The surface covered by the binder lay where strands, helices and proline-rich loops of the target met, and it mixed nonpolar side chains with charged ones. The target was a single-stranded DNA-binding protein from an unclassified Duganella, possibly just one domain of it, and the binder was a 67-residue miniprotein that faced it with a sheet of strands.

Target sequence: MSPSINRVTLQGTVALPPRWSRLPGGAMVCHVVLSTEESAYDWNSGRLEPVTVRHRVVIGGASALRLLDTLTPGAVLRVHGCLEYRHWTGRDGVNRTATAVVATAVRLRQAPVPAQPVSGAAPPTLDDPAIAAWLADYDAATARAAITPPRKAFGRSGAGRRVANLVQPR

Starting binder sequence: GKYYLLSYDKDKDEYLMLWLDEKGNEKSKELSKDEFESIKKDNRKFELVNEYKDSNYIYYVIREKKQ

All structures and outcomes were computed, not measured, with each edit judged by its predicted interface. Every candidate was made from, and compared with, the best design so far, called the template.

The first candidate, L20→Y in the binder's second strand, was predicted to be damaging. The leucine had rested against A62, L65 and R66 on a target helix, whereas the tyrosine version could not be placed reliably. A large, rigid ring may have fitted poorly so close to the helix.

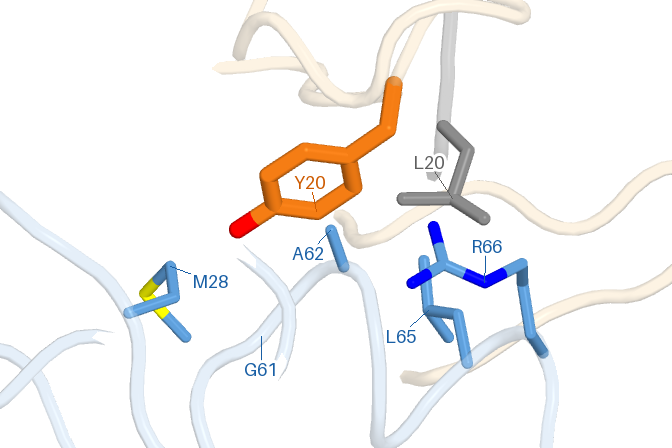
Binder edit L20→Y beside target A62, L65 and R66, with the old side chain gray, the new one orange and target residues blue. Each close-up shows one of several predicted models, with close polar atoms joined by dashes; the description keeps to bonds found in a majority of the models.

K53→E, in the fourth strand, was also predicted to be damaging. The lysine had touched target P123, and reversing its charge left the binder's position uncertain. That contact alone did not explain a preference for lysine.

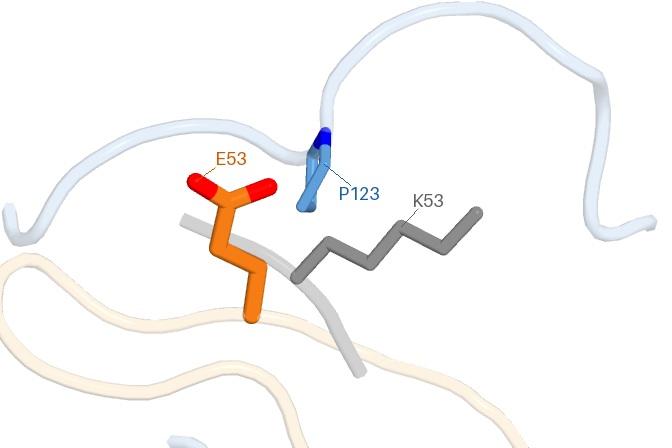
Edit K53→E near target P123, overlaid on the template's pose.

For L18→R in the second strand, the prediction was a damaging effect. The leucine had lain among target W20, M28 and L65, and the arginine kept the first two but lost L65. Binder G24 also lost its backbone hydrogen bond to target R66, and binder E26 left target A62. A charged side chain probably suited this greasy patch poorly.

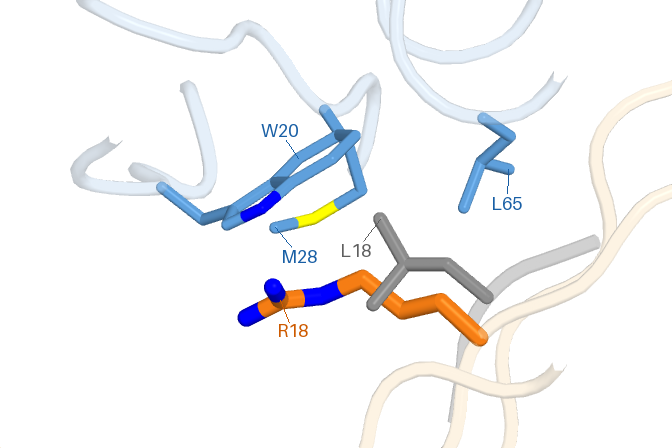
Edit L18→R with target W20, M28 and L65.

The third-strand edit S28→R came out as damaging in the model. The serine's hydrogen bond to target R22 gave way to one from arginine to the backbone of target G26. The binder shifted, parting its L5, L16 and L18 from target L68, M28 and W20 respectively. New contacts formed, but apparently did not compensate.

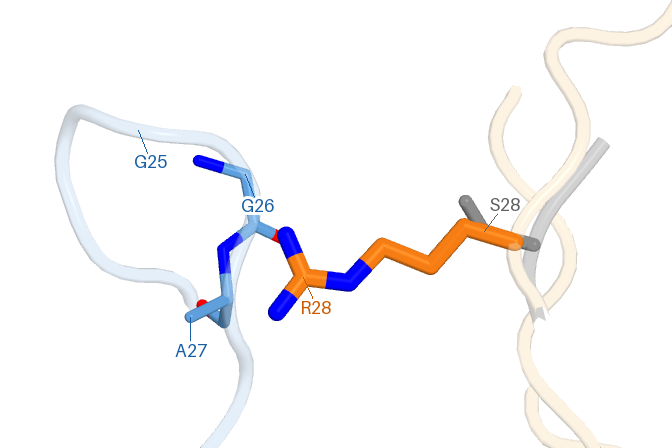
Edit S28→R near target G25, G26 and A27, with the template overlaid on the new pose.

Made together, E51→V and V61→A were predicted to be damaging. Binder position 51 had no lasting contact either way, and alanine at 61, in the fifth strand, still touched target L68. Binder Y52 and D54 even gained contacts with target P18 and L126. The smaller alanine may have covered L68 less well, but neither edit was tested alone.

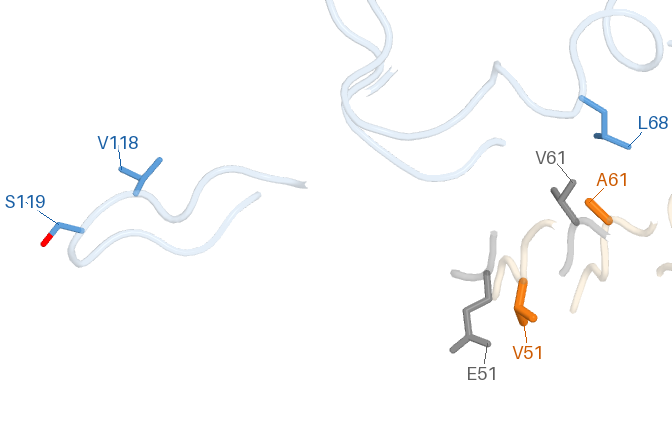
Edits E51→V and V61→A with target L68, V118 and S119.

The pair Y4→D and L18→K was predicted to be severely damaging, and no dependable arrangement of the complex emerged. Binder Y4, in the first strand, had only grazed target L68, while L18 had occupied the nonpolar patch. Lysine there plausibly posed the same problem as arginine, although the edits could not be separated.

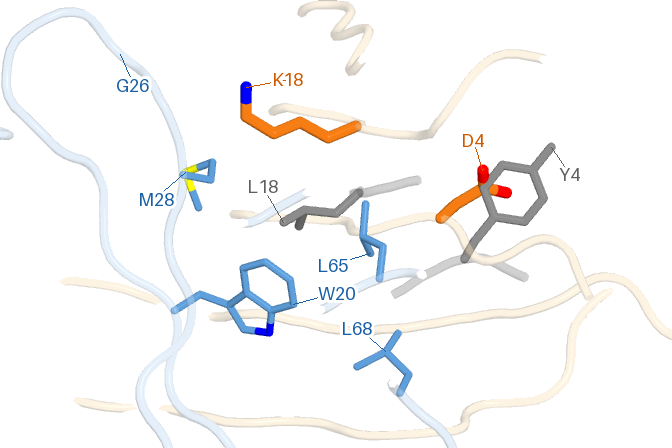
Edits Y4→D and L18→K with target W20, M28, L65 and L68.

Y52→S, in the fourth strand, was damaging by prediction. The tyrosine had lain against target P17, whereas the serine merely brushed target R19 and W20. The binder slid, and its L5, L16 and L18 each lost a nonpolar partner. Aromatic rings pair well with proline, so this one may have helped hold the sheet in place.

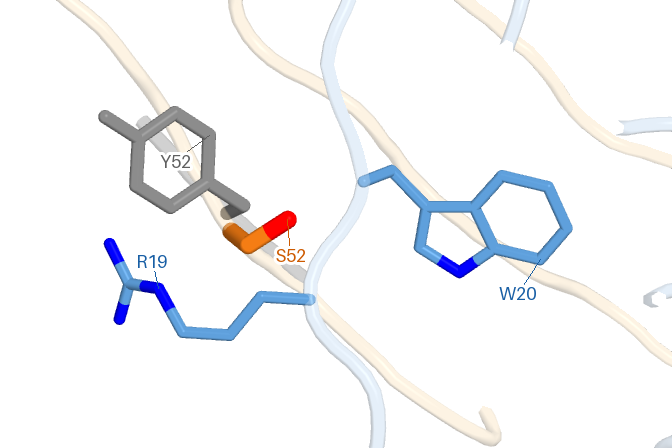
Edit Y52→S near target R19 and W20, with the template overlaid on the new pose.

The conservative edits L20→I and Y52→F were jointly predicted to be damaging. The original residues had met the target helix and P17, but this candidate found no convincing position. Isoleucine branches closer to the backbone than leucine, and phenylalanine lacks tyrosine's hydroxyl. Either difference could have mattered.

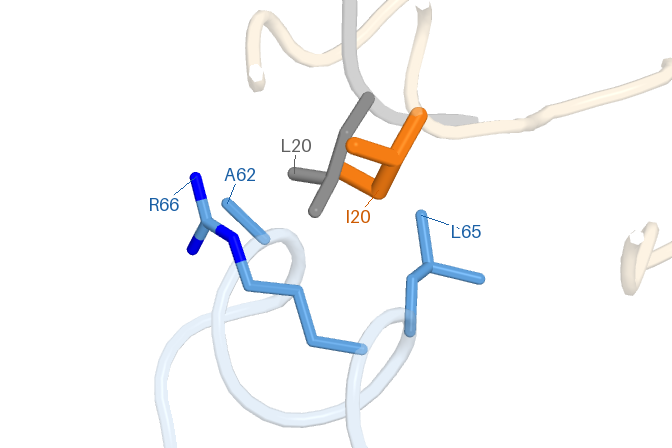
Edit L20→I with target A62, L65 and R66.

A severely damaging effect was predicted for K12→L, in a binder loop. The lysine had made no persistent contact with the target, yet with leucine the complex could not be modelled with confidence. The contacts offered no explanation.

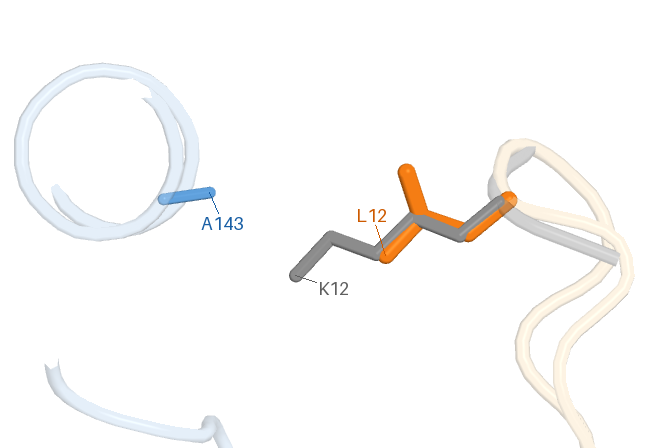
Edit K12→L near target A143, overlaid on the template's pose.

E51→P with D54→Q, both in the fourth strand, was predicted to be tolerated, leaving the design about level. Binder position 51 stayed clear of the target, and glutamine at 54 added only glancing contact with target P17, P18 and L126. The starting design remained the template.

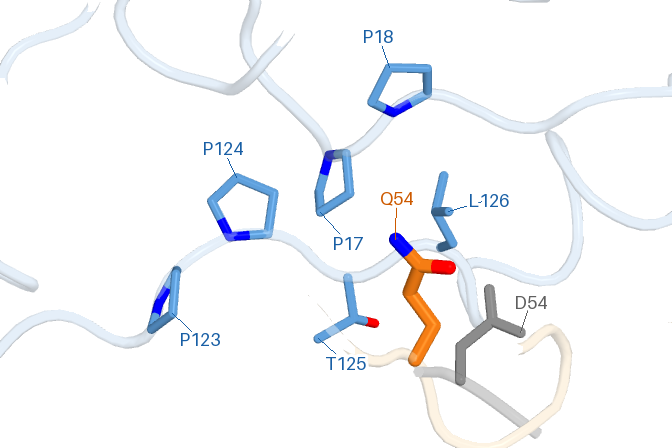
Edit D54→Q with target P17, P18 and L126.

The combination of N50→Y and Y57→Q was predicted to be advantageous, and it became the new template. In the fourth strand, tyrosine settled against target T72, which asparagine had scarcely reached. In the fifth, glutamine kept the old contact with target R19 and added hydrogen bonds to the backbone of target P18 and W20, as suits an amide that can both donate and accept. Binder N56 also reached R19, although binder L18 lost W20 and binder G24 lost its bond to target R66. The gain could not be assigned to either edit alone.

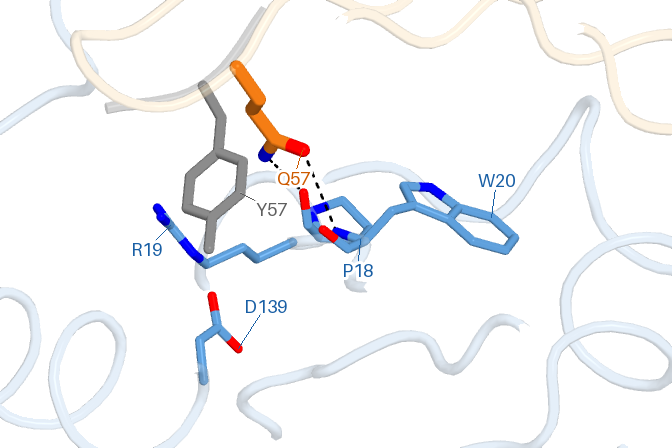
Edit Y57→Q with target P18, R19 and W20.

On this template, Y50→Q was predicted to be damaging. The ring's contact with target T72 was exchanged for a hydrogen bond to the backbone of target P18. The binder moved, separating its L5, Y52 and N56 from target L68, P17 and R19. Position 50 seemed better served by a ring than by an amide.

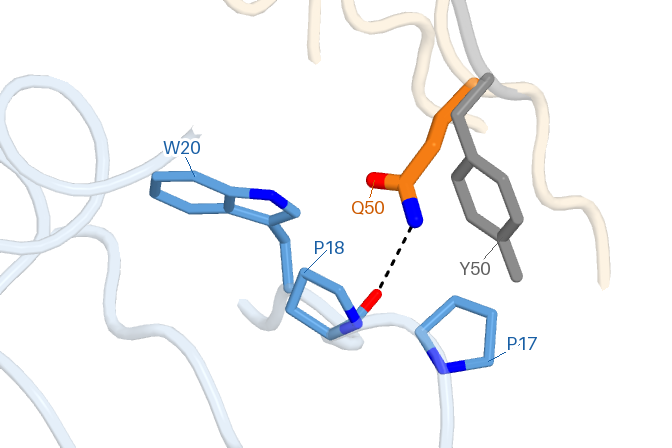
Edit Y50→Q near target P17, P18 and W20, with the template overlaid on the new pose.

Tried by itself, Y4→D was severely damaging in the prediction. The faint contact with target L68 disappeared, and the binder adopted a different pose. The edit was thus harmful even with binder L18 intact.

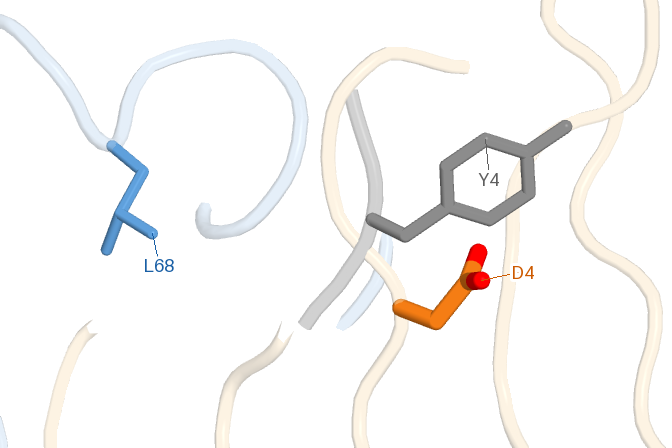
Edit Y4→D with target L68.

Y4→E was likewise predicted to be severely damaging. Glutamate skimmed target L68 just as tyrosine had, so the contacts did not account for the failure of both acids. Because side chains alternate sides along a strand, Y4 may have supported the binder's own fold from behind its interface neighbours.

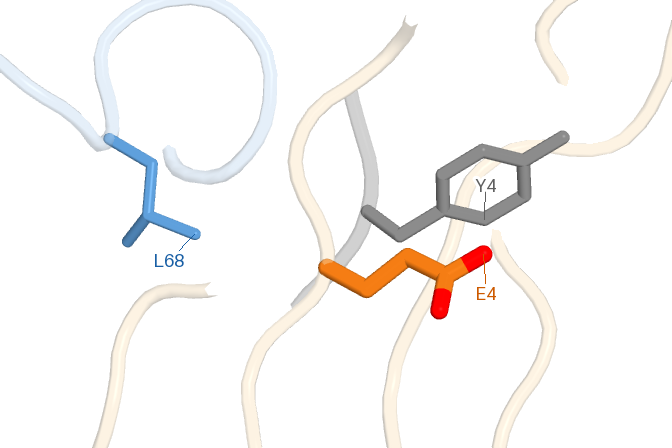
Edit Y4→E with target L68.

The loop edit N56→Y was predicted to be advantageous and was carried forward. Asparagine had touched only target R19, while tyrosine kept that contact and extended to target L126 and A132. The broad ring probably helped by lying along the arginine and covering nonpolar surface beyond it. Elsewhere, binder K12 gained a hydrogen bond to the backbone of target R22.

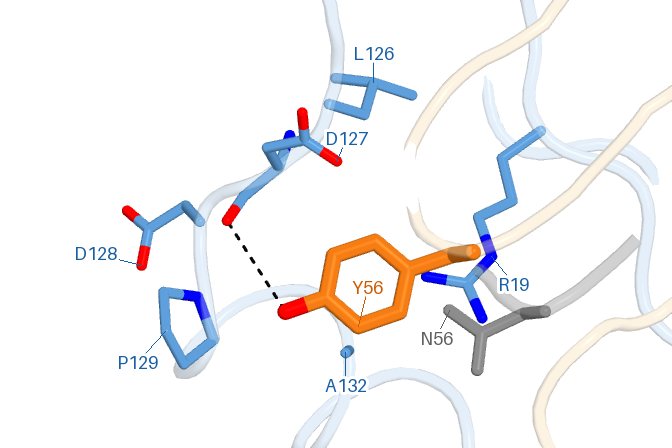
Edit N56→Y with target R19, L126 and A132.

K12→R preserved the charge but was predicted to be severely damaging. The arginine bonded to the backbone of target P24 instead of R22, and brought its positive group close to that of R22. The binder shifted, its Y50 leaving target T72 and its E26 losing a bond to the backbone of target M28. Repulsion may have contributed, but could not explain the earlier leucine result, so the preference for lysine remained partly unexplained.

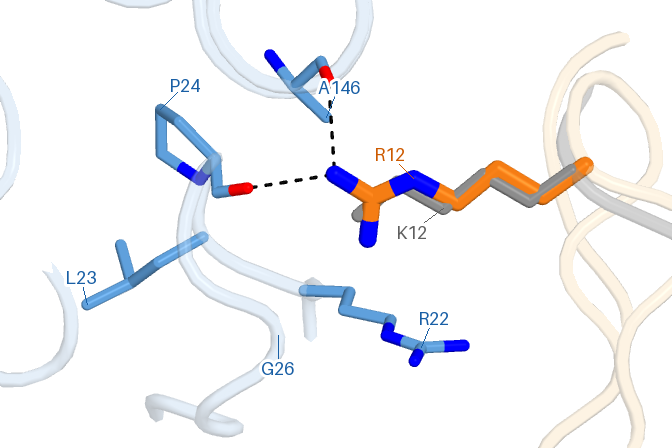
Edit K12→R near target R22 and P24, with the template overlaid on the new pose.

For Y50→R together with Y59→Q, the predicted effect was severely damaging, with no trustworthy placement of the binder. In the template, binder Y50 had touched target T72 and hydrogen-bonded to the backbone of target L68. Binder Y59, in the fifth strand, had lain against target P18 and W20 and bonded to the P18 backbone. Removing both rings presumably cost these anchors, in unknown shares.

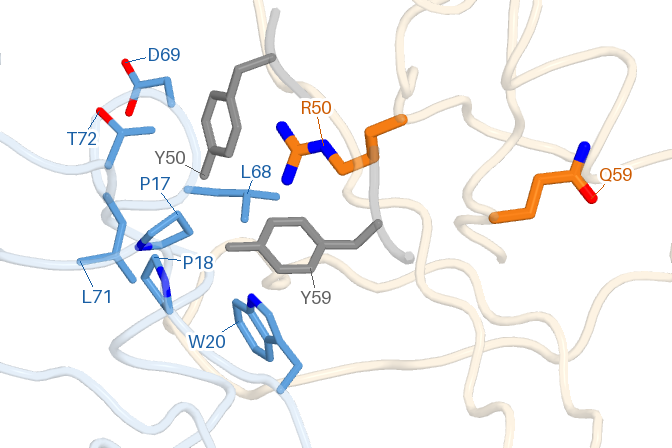
Edits Y50→R and Y59→Q with target P18, W20, L68 and T72, overlaid on the template's pose.

Y3→L, in the first strand, was predicted to be advantageous and joined the template. The tyrosine had touched target D69, and leucine touched both D69 and L68. Binder L18 regained target W20, and binder R63 formed a salt bridge with D69. The smaller side chain may have let this edge of the sheet seat more closely.

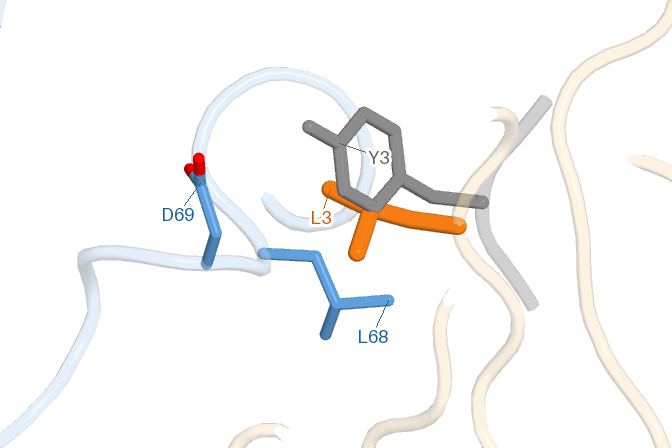
Edit Y3→L with target L68 and D69.

The model rated Y59→F as damaging, so tyrosine was kept. Phenylalanine still met target P18 but lost the backbone hydrogen bond and the contact with target W20. Binder Y50 also lost its bond to target L68 and its contact with D69. Since only a hydroxyl had been removed, that group probably positioned the ring and steadied its neighbour.

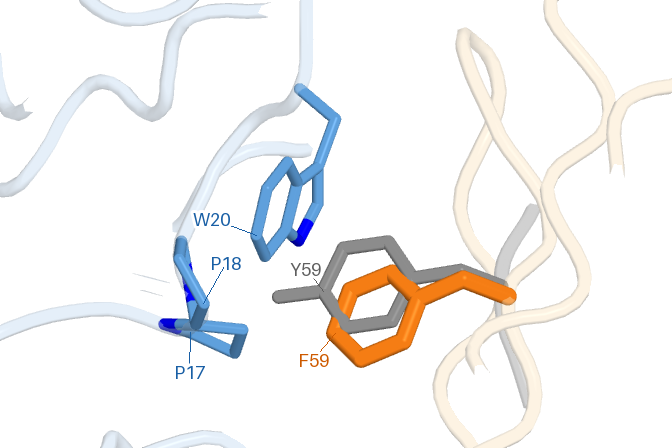
Edit Y59→F with target P17, P18 and W20.

The best design overall carried Y3→L, N50→Y, N56→Y and Y57→Q. It was predicted to be far better than the start, with a confidently modelled interface.

Final binder sequence: GKLYLLSYDKDKDEYLMLWLDEKGNEKSKELSKDEFESIKKDNRKFELVYEYKDSYQIYYVIREKKQ

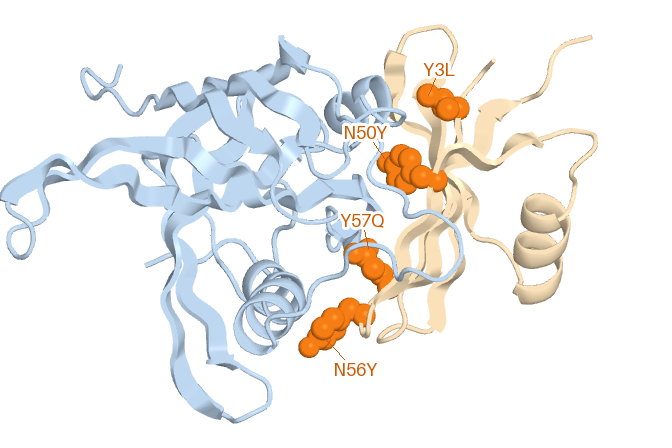
The final complex, with the target pale blue, the binder pale orange and side chains that differ from the start as orange spheres.

The predictions favored a nonpolar centre, with leucines at binder positions 3, 5, 16, 18 and 20 and valine at 61 covering target W20, M28, L65 and L68. They also favored tyrosines at binder positions 50, 52, 56 and 59, against target T72, P17, R19 and P18 respectively, with the hydroxyl needed at 59. Polar residues completed the modelled interface. Binder K12, E26 and Q57 bonded to exposed target backbone, while binder E14 and R63 formed salt bridges with target R22 and D69. Several of these residues, including L5, L16, E14, E26 and R63, were never varied, so their roles rested on modelled contacts alone.

The predictions argued against positive charge at binder position 18, a bulky ring at 20, arginine at 28 and removal of the rings at 50 or 52. They also disfavored acids at binder positions 4 and 53, and leucine or arginine in place of K12, showing that a residue with little visible contact was not necessarily free to change.